# Fitting an antibody to a charged helix and its adjoining loop

A binder that covers charged side chains must compensate for the water it strips from them. The site considered here, on a BetI-type transcriptional repressor C-terminal domain-containing protein from Ktedonobacteria, posed this problem with both signs of charge. Arginines, a glutamate and a tryptophan shared a helix, followed by a loop bearing another glutamate and a proline.

Target sequence: MNSSPPPLSLSITYKQAQRLTHYIQIFRRFAWENIEPTAERNAELRALQALHGRIMSKMDQHNESITLSIMPDERLAMKMMISHVLGRYQVSAATRERTLAIADLTALKSFLDGN

Starting antibody Fv: VH: EVQLQQSGPELVKPGASVKMSCKASGYTFTSYAMHWVKQKPGQGLEWIGYISPKSGYTKYNEKFKGKATLTSDKSSSTAYMELSSLTSEDSAVYYCARLTKLYYWGQGTLVTVSA VL: DIVMTQSPATLSVTPGDRVSLSCRASQSIEDFLHWYRQKSHESPRLLIKYADELVSGIPSRFSGSGSGSDFTLSINSVEPEDVGVYYCQNVHNFLLTFGSGTKLEIK

Co-folded model of the target and the binder:
């Protein structure tokens, strides 16, 4: 019996992909510095590292639109990343960066929650 | 005034084991991993592994699996490293270190393996 | 296994010189690289986090740059107290691999 869910397909612009890599790196540094180093933490960070690498590879193709396959373990890790990084921006100073980040992360959260 | 106070130098025979200590003060011991690093005389730094004092989780450099054993005692805020089956290649200074957020190093424990 | 290669092995300079120390990773480690200085008979001291973040208390003459696999530590005006061995450290794969070191000495 194999019940692994299929990967999710996420389509985003090149600019959205650039910002997504930034959000992933914010969380990876935070987790390395602040989350107890357990097997679980390390598994979540490995999933985000793999996703980050695939995003970077897709961005090297320089297409205006990027389609990503989000693996099941990456979905869980993304939810953790979104929760942390969104919360961080929500309490930060009002800037254009903050506005874009809240919009990006809210949309990603809705996408993951709806699938 | 964070301090990592390591146990004194050890002179040991080949084939024996040695256990050294690293007592932490000035911060919450269970909140941060304790790392161990080897430095042979006149040579560079080599990472051995870490222990999370809260959970007991350990991660080792593959080169040191079977050689080094990391433990800790929450009640005394002390981390330990045991080196087994000593050879002359194990003669080195061994540092404990906190390598997250603010970085602190112990003073080192010299181990000399001599027939 | 990620191998960290530092060059040159030894760098002899005059006080006031601008110097650069190189660190190369055998595969991309993104910006997950730290720099340390170890003075003779002392424990290492962290200088730079994540390739370019200067640690509080470290003089502003120190800076870091690079990403991917090629990294540089720069000292814009070397002072006599800067002598020691400089190590880069990979923190990318939860394995804390150190480079071979660059010894900085005054002519």
């Amino acid at each position: 019996m194999n019940s692994s869910p299929p990967p999710l397909s996420l389509s985003i612009t090149y600019k959205q992909a650039q910002r997504l890599t930034h959000y992933i790196q914010i969380f990876r540094r935070f987790a390395w510095e602040n989350i107890e180093p357990t097997a679980e933490r390390n598994a979540e960070l490995r999933a985000l590292q793999a996703l980050h690498g695939r995003i970077m590879s897709k961005m090297d193709q320089h297409n205006e639109s990027i389609t990503l396959s989000i693996m099941p373990d990456e979905r869980l890790a993304m939810k953790m990343m979104i929760s942390h990084v969104l919360g961080r921006y929500q309490v930060s100073a009002a800037t254009r960066e903050r506005t874009l980040a809240i919009a990006d992360l809210t949309a990603l959260k809705s996408f993951l929650d709806g699938n | 005034e964070v301090q990592l106070q390591q146990s004194g130098p050890e002179l040991v025979k080949p084939g024996a084991s040695v256990k050294m200590s690293c007592k932490a003060s000035g911060y919450t011991f269970t909140s941060y991993a304790m790392h161990w690093v080897k430095q042979k005389p006149g040579q560079g730094l080599e990472w051995i592994g870490y222990i999370s004092p809260k959970s007991g989780y350990t991660k080792y450099n593959e080169k040191f699996k079977g050689k080094a054993t990391l433990t800790s005692d929450k009640s005394s805020s002390t981390a330990y490293m045991e080196l087994s089956s000593l050879t002359s290649e194990d003669s080195a200074v061994y540092y404990c270190a906190r390598l997250t957020k603010l970085y602190y190093w112990g003073q080192g424990t010299l181990v000399t393996v001599s027939a | 296994d990620i191998v960290m290669t530092q060059s040159p092995a030894t760098l002899s300079v005059t006080p006031g010189d601008r110097v650069s120390l190189s660190c190369r990773a055998s595969q991309s480690i993104e910006d997950f690289l730290h720099w340390y200085r170890q003075k003779s008979h002392e424990s290492p001291r962290l200088l730079i986090k994540y390739a370019d973040e200067l640690v509080s208390g470290i003089p502003s003459r120190f800076s870091g740059s690079g990403s991917g696999s090629d990294f540089t530590l720069s000292i814009n005006s070397v002072e006599p107290e800067d002598v020691g061995v400089y190590y880069c450290q990979n923190v990318h794969n939860f394995l804390l691999t150190f480079g071979s070191g660059t010894k900085l000495e005054i002519k």

All structures and binding changes described here were computed, not measured. HC and LC mark residues of the antibody's heavy and light chains, and residues without a chain label belong to the target. Numbering is sequential along each chain.

## The light-chain loops and nearby heavy-chain contacts

The first candidate, LC His92Tyr/Asn93Asp, was predicted to strengthen binding and became the best design so far. In CDR-L3, the tyrosine rested against Gln49 as the histidine had, while the aspartate gave up the asparagine's hydrogen bond to that residue. LC Glu30 also gained a hydrogen bond to Gln25. The larger ring may have covered Gln49 better, but neither swap was tested alone.

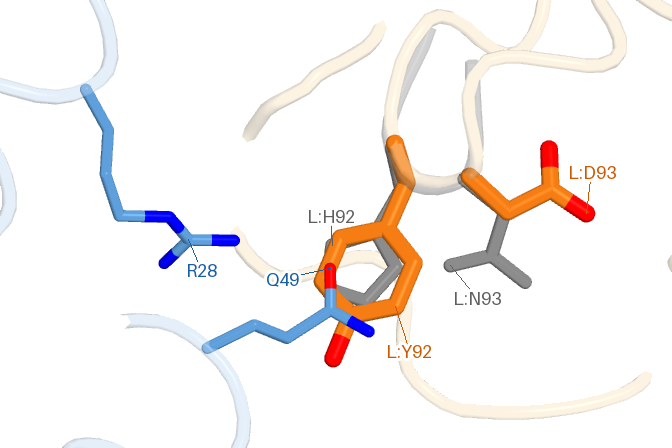
LC His92Tyr/Asn93Asp near Arg28 and Gln49, with old side chains in gray, new ones in orange and target residues in blue. The close-ups each come from a single predicted structure, whose polar contacts are dashed; the text follows the consensus of the predictions, so the two can differ.

HC Tyr50Asp with LC Tyr92Asp gave a large predicted loss and was discarded. HC Tyr50, in CDR-H2, had lain against Pro37 and hydrogen-bonded to its backbone and to Asn42, while LC Tyr92 had covered Gln49. The altered antibody could not be placed reliably on the target, so its contacts were unknown. Short, charged aspartates were probably poor substitutes for broad rings.

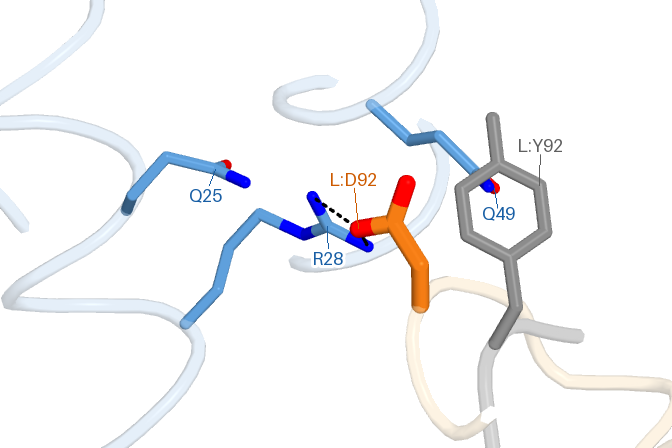
LC Tyr92Asp with target Gln25, Arg28 and Gln49.

LC Glu30Asn/Val91His was predicted to be neutral and was not kept. In CDR-L1, the asparagine retained the hydrogen bond to Gln25 but lost the salt bridge to Arg28 and the contact with His52. The histidine pressed against Trp32 and hydrogen-bonded to it, where valine had only grazed it, and LC Tyr92 engaged Arg28. These gains and losses may have cancelled.

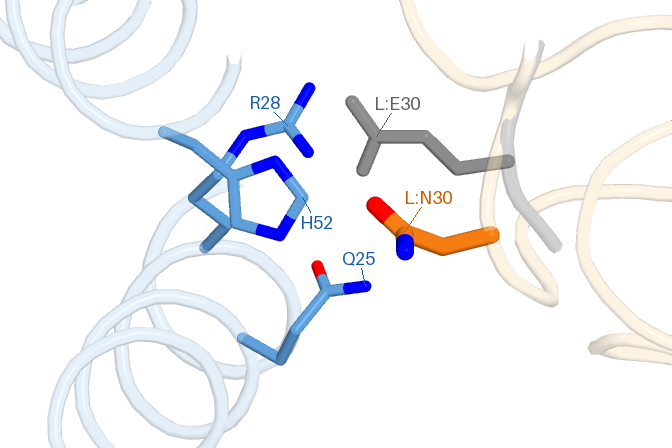
LC Glu30Asn beside target Gln25, Arg28 and His52.

Pairing HC Thr100Asn with LC Tyr92Asp was predicted to weaken binding, and both swaps were dropped. The CDR-H3 asparagine hydrogen-bonded to the backbone of Trp32, a residue the threonine had scarcely reached. The aspartate formed a salt bridge with Arg28 and a hydrogen bond to Gln49. These polar contacts apparently did not repay the loss of the ring against Gln49 and of HC Tyr50's bond to the Pro37 backbone.

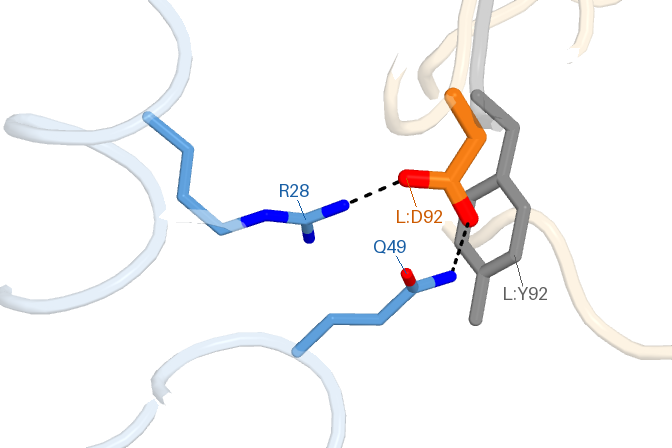
LC Tyr92Asp near target Arg28 and Gln49.

HC Ser52Ala with LC Asp31Glu brought a predicted gain, and both were carried forward. The alanine stayed against Glu36 without the serine's hydrogen bond. The glutamate preserved the salt bridge to Arg29, lay along that residue and added a hydrogen bond to Gln25. Its extra methylene plausibly supplied useful reach, although the alanine may also have contributed.

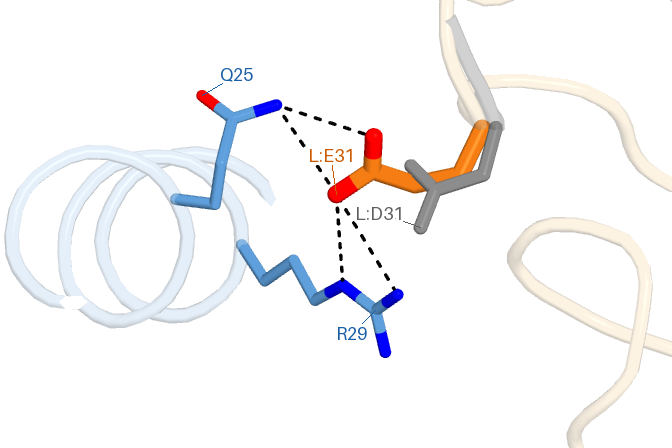
LC Asp31Glu with target Gln25 and Arg29.

## CDR-H2 on the target loop, CDR-L1 on the helix

HC Tyr57Ile with LC Tyr92Asn was predicted to be strongly deleterious and was set aside. HC Tyr57 had spanned Thr38 and Ala39, whereas isoleucine met only Thr38. The asparagine replaced ring packing at Gln49 with a hydrogen bond, and HC Tyr50 lost its bond to the Pro37 backbone. Removing both rings probably left the surfaces less well matched.

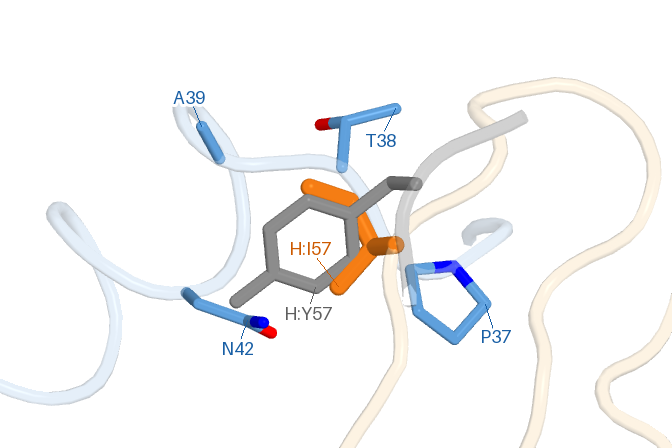
HC Tyr57Ile beside target Pro37, Thr38, Ala39 and Asn42.

For HC Ser55His with LC Glu30Gln, the predicted loss was large, and the best design so far stood. The histidine, like the serine, only brushed Glu36 and Thr38. The glutamine hydrogen-bonded to Gln25, Arg28 and His52, but a neutral amide could not preserve the salt bridge to Arg28. The missing charge was a plausible cause, though a cost from the bulkier histidine could not be excluded.

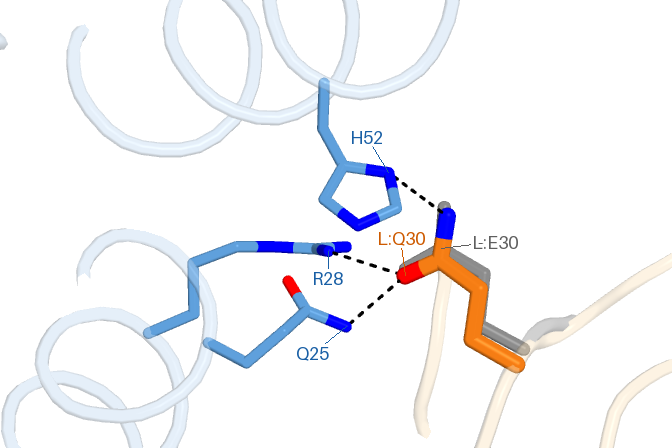
LC Glu30Gln among target Gln25, Arg28 and His52.

HC Lys54Glu/Tyr57Leu left predicted binding essentially unchanged and was not adopted. HC residue 54 remained against Glu36 despite its reversed charge. The leucine covered Pro37 and Thr38 in place of Thr38 and Ala39, and HC Tyr103 gained a hydrogen bond to Glu33. An aromatic ring at HC position 57 thus seemed dispensable, at least in this pairing.

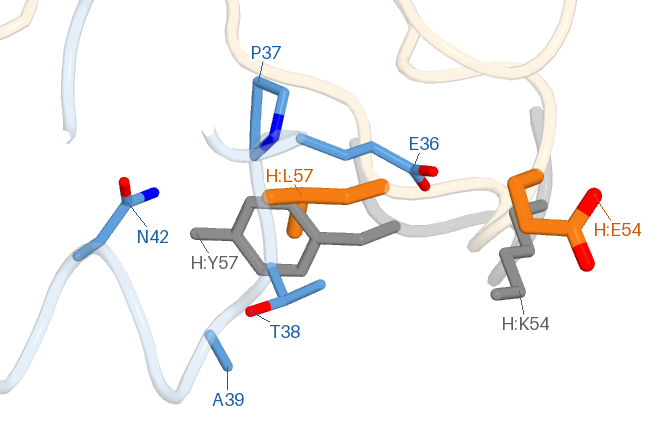
HC Lys54Glu/Tyr57Leu along target Glu36 to Ala39, with Asn42.

HC Ala52Ser with LC Glu30Asn was predicted to be deleterious, so neither swap was retained. The serine recovered its hydrogen bond to Glu36, but the asparagine lost the Arg28 salt bridge and hardly reached Gln25 or His52. This suggested that both length and charge mattered at LC position 30, and that LC His91 had compensated in the earlier candidate.

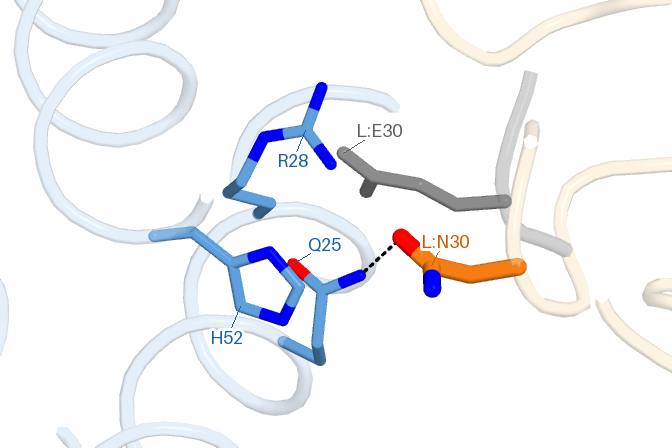
LC Glu30Asn with target Gln25, Arg28 and His52.

HC Ala52Gly/Tyr57Phe produced a predicted loss and was rejected. Glycine gave up the alanine's contact with Glu36, while phenylalanine covered Pro37, Thr38 and Ala39. HC Tyr50 lost its bond to the Pro37 backbone, and light-chain contacts with Trp32 and Asn42 thinned. The glycine may have loosened CDR-H2, but its effect could not be separated from that of the missing hydroxyl.

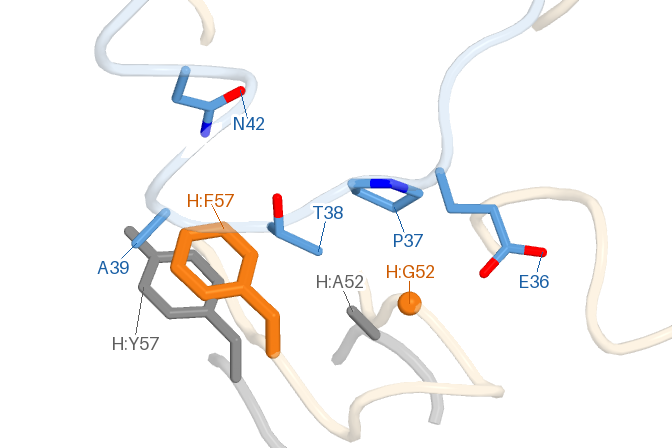
HC Ala52Gly/Tyr57Phe near target Glu36 to Ala39 and Asn42.

## The CDR3 loops and the surface from Trp32 to Asn42

HC Leu102Arg with LC Leu95Pro was predicted to be beneficial and became the best design so far. Neither CDR3 position touched the target consistently, before or after. An approach between the like charges of HC Lys59 and Arg46 disappeared, as did LC Phe94's contact with Leu45. The contacts did not clearly explain the gain, although proline might have steadied CDR-L3.

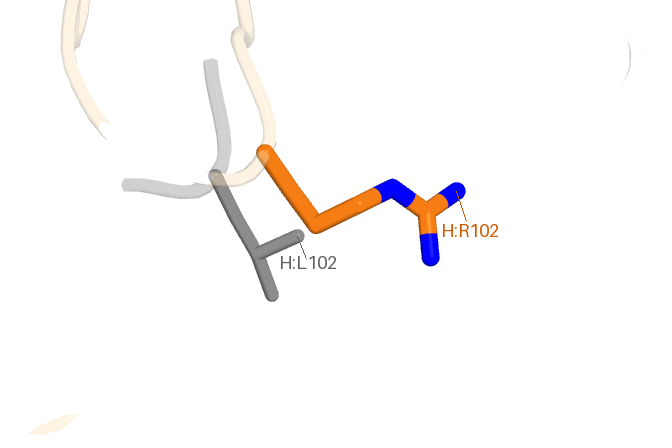
HC Leu102Arg, with no target residue close enough to be drawn.

LC Glu31Thr/Phe94Ser was predicted to weaken binding greatly and went no further. The threonine hydrogen-bonded to Gln25 and Arg29 but could not form the glutamate's salt bridge. The serine made no lasting contact where phenylalanine had lain against Trp32 and Asn42. Charge pairing and nonpolar burial were lost together, and either could have been costly.

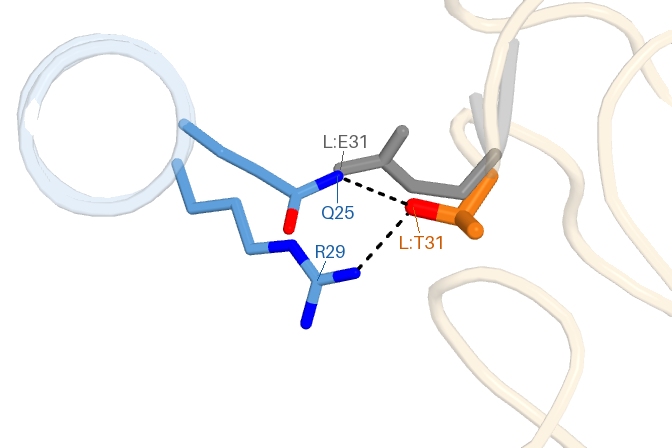
LC Glu31Thr beside target Gln25 and Arg29.

HC Tyr50Gly with LC Leu96Met incurred a large predicted loss and was discarded. The methionine kept the leucine's contact with Trp32, whereas glycine abandoned all of the tyrosine's interactions with Pro37 and Asn42. Although HC Tyr57 picked up a hydrogen bond to Asn42, the missing ring and hydroxyl were the likelier source of the loss.

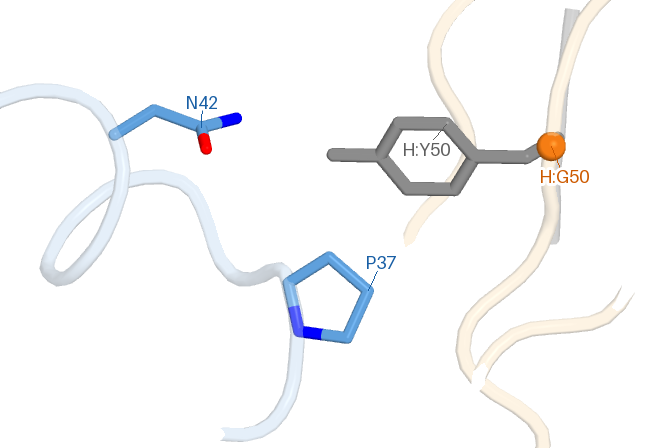
HC Tyr50Gly near target Pro37 and Asn42.

Combining HC Tyr57Ile with LC Tyr92His was predicted to be strongly deleterious, leaving the best design so far unchanged. The histidine still met Gln49, but isoleucine touched only Thr38, where tyrosine had by now covered Pro37 through Ala39. Both isoleucine candidates fared much worse than the leucine one, hinting that branching near the backbone suited this position poorly. Both, however, also lacked LC Tyr92.

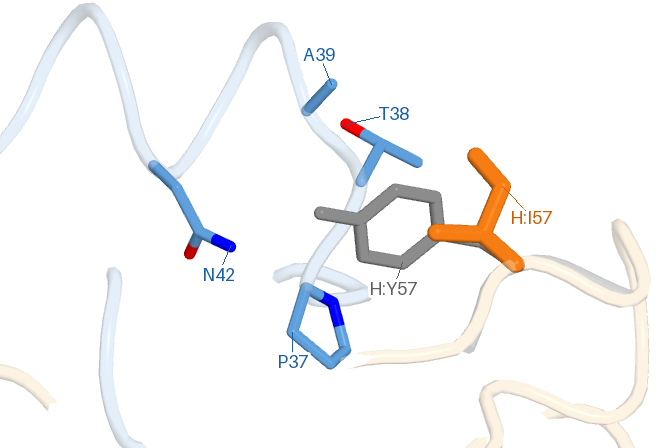
HC Tyr57Ile with target Pro37, Thr38, Ala39 and Asn42.

HC Tyr50Leu/Lys54His was predicted to weaken binding sharply and was not kept. The histidine lay against Glu36 as the lysine had. The leucine maintained contact with Pro37 but had no hydroxyl for its backbone or for Asn42, and HC Ala52 lost touch with Pro37. Nonpolar contact alone therefore appeared insufficient at HC position 50.

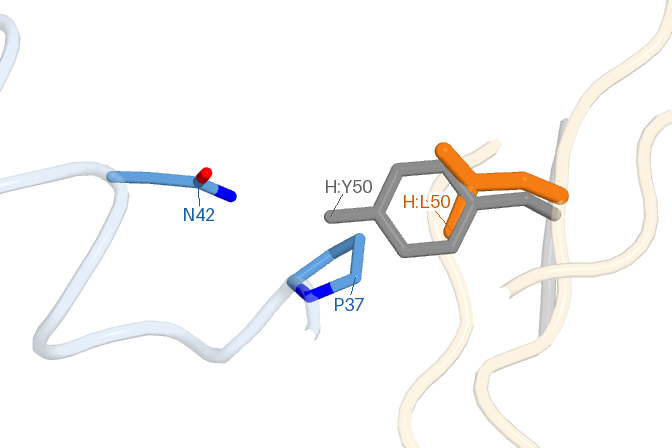
HC Tyr50Leu beside target Pro37 and Asn42.

## The whole interface

The best design overall carried HC Ser52Ala/Leu102Arg and LC Asp31Glu/His92Tyr/Asn93Asp/Leu95Pro. It showed a large predicted gain over the start, and its interface was modelled with confidence.

Final sequences: VH: EVQLQQSGPELVKPGASVKMSCKASGYTFTSYAMHWVKQKPGQGLEWIGYIAPKSGYTKYNEKFKGKATLTSDKSSSTAYMELSSLTSEDSAVYYCARLTKRYYWGQGTLVTVSA VL: DIVMTQSPATLSVTPGDRVSLSCRASQSIEEFLHWYRQKSHESPRLLIKYADELVSGIPSRFSGSGSGSDFTLSINSVEPEDVGVYYCQNVYDFPLTFGSGTKLEIK

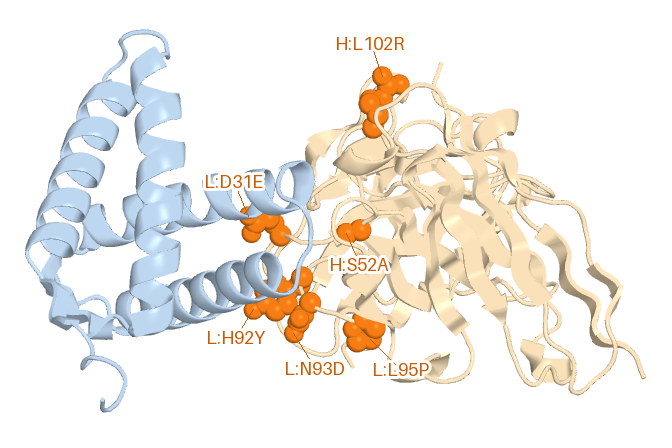
The final complex, with the target in pale blue, the antibody in pale orange and side chains that differ from the start as orange spheres.

The predictions favored acidic side chains facing the helix's arginines: LC Glu30 for Arg28, and LC Glu31 alongside LC Glu53 for Arg29. At the target loop they favored HC Tyr50, which combined a ring against Pro37 with hydrogen bonding, a small side chain such as alanine at HC position 52, and broad coverage by HC Tyr57. Nonpolar LC Val91, Phe94 and Leu96 surrounded Trp32, and LC Tyr92 covered Gln49. HC Lys101, LC Lys49 and LC Tyr50 engaged Glu33 but were never varied.

Because swaps came in pairs, these individual preferences remained inferences. On balance, the predictions argued against neutralizing the CDR-L1 acids, placing isoleucine at HC position 57, or trading interface rings for small residues, even when the trade created new hydrogen bonds.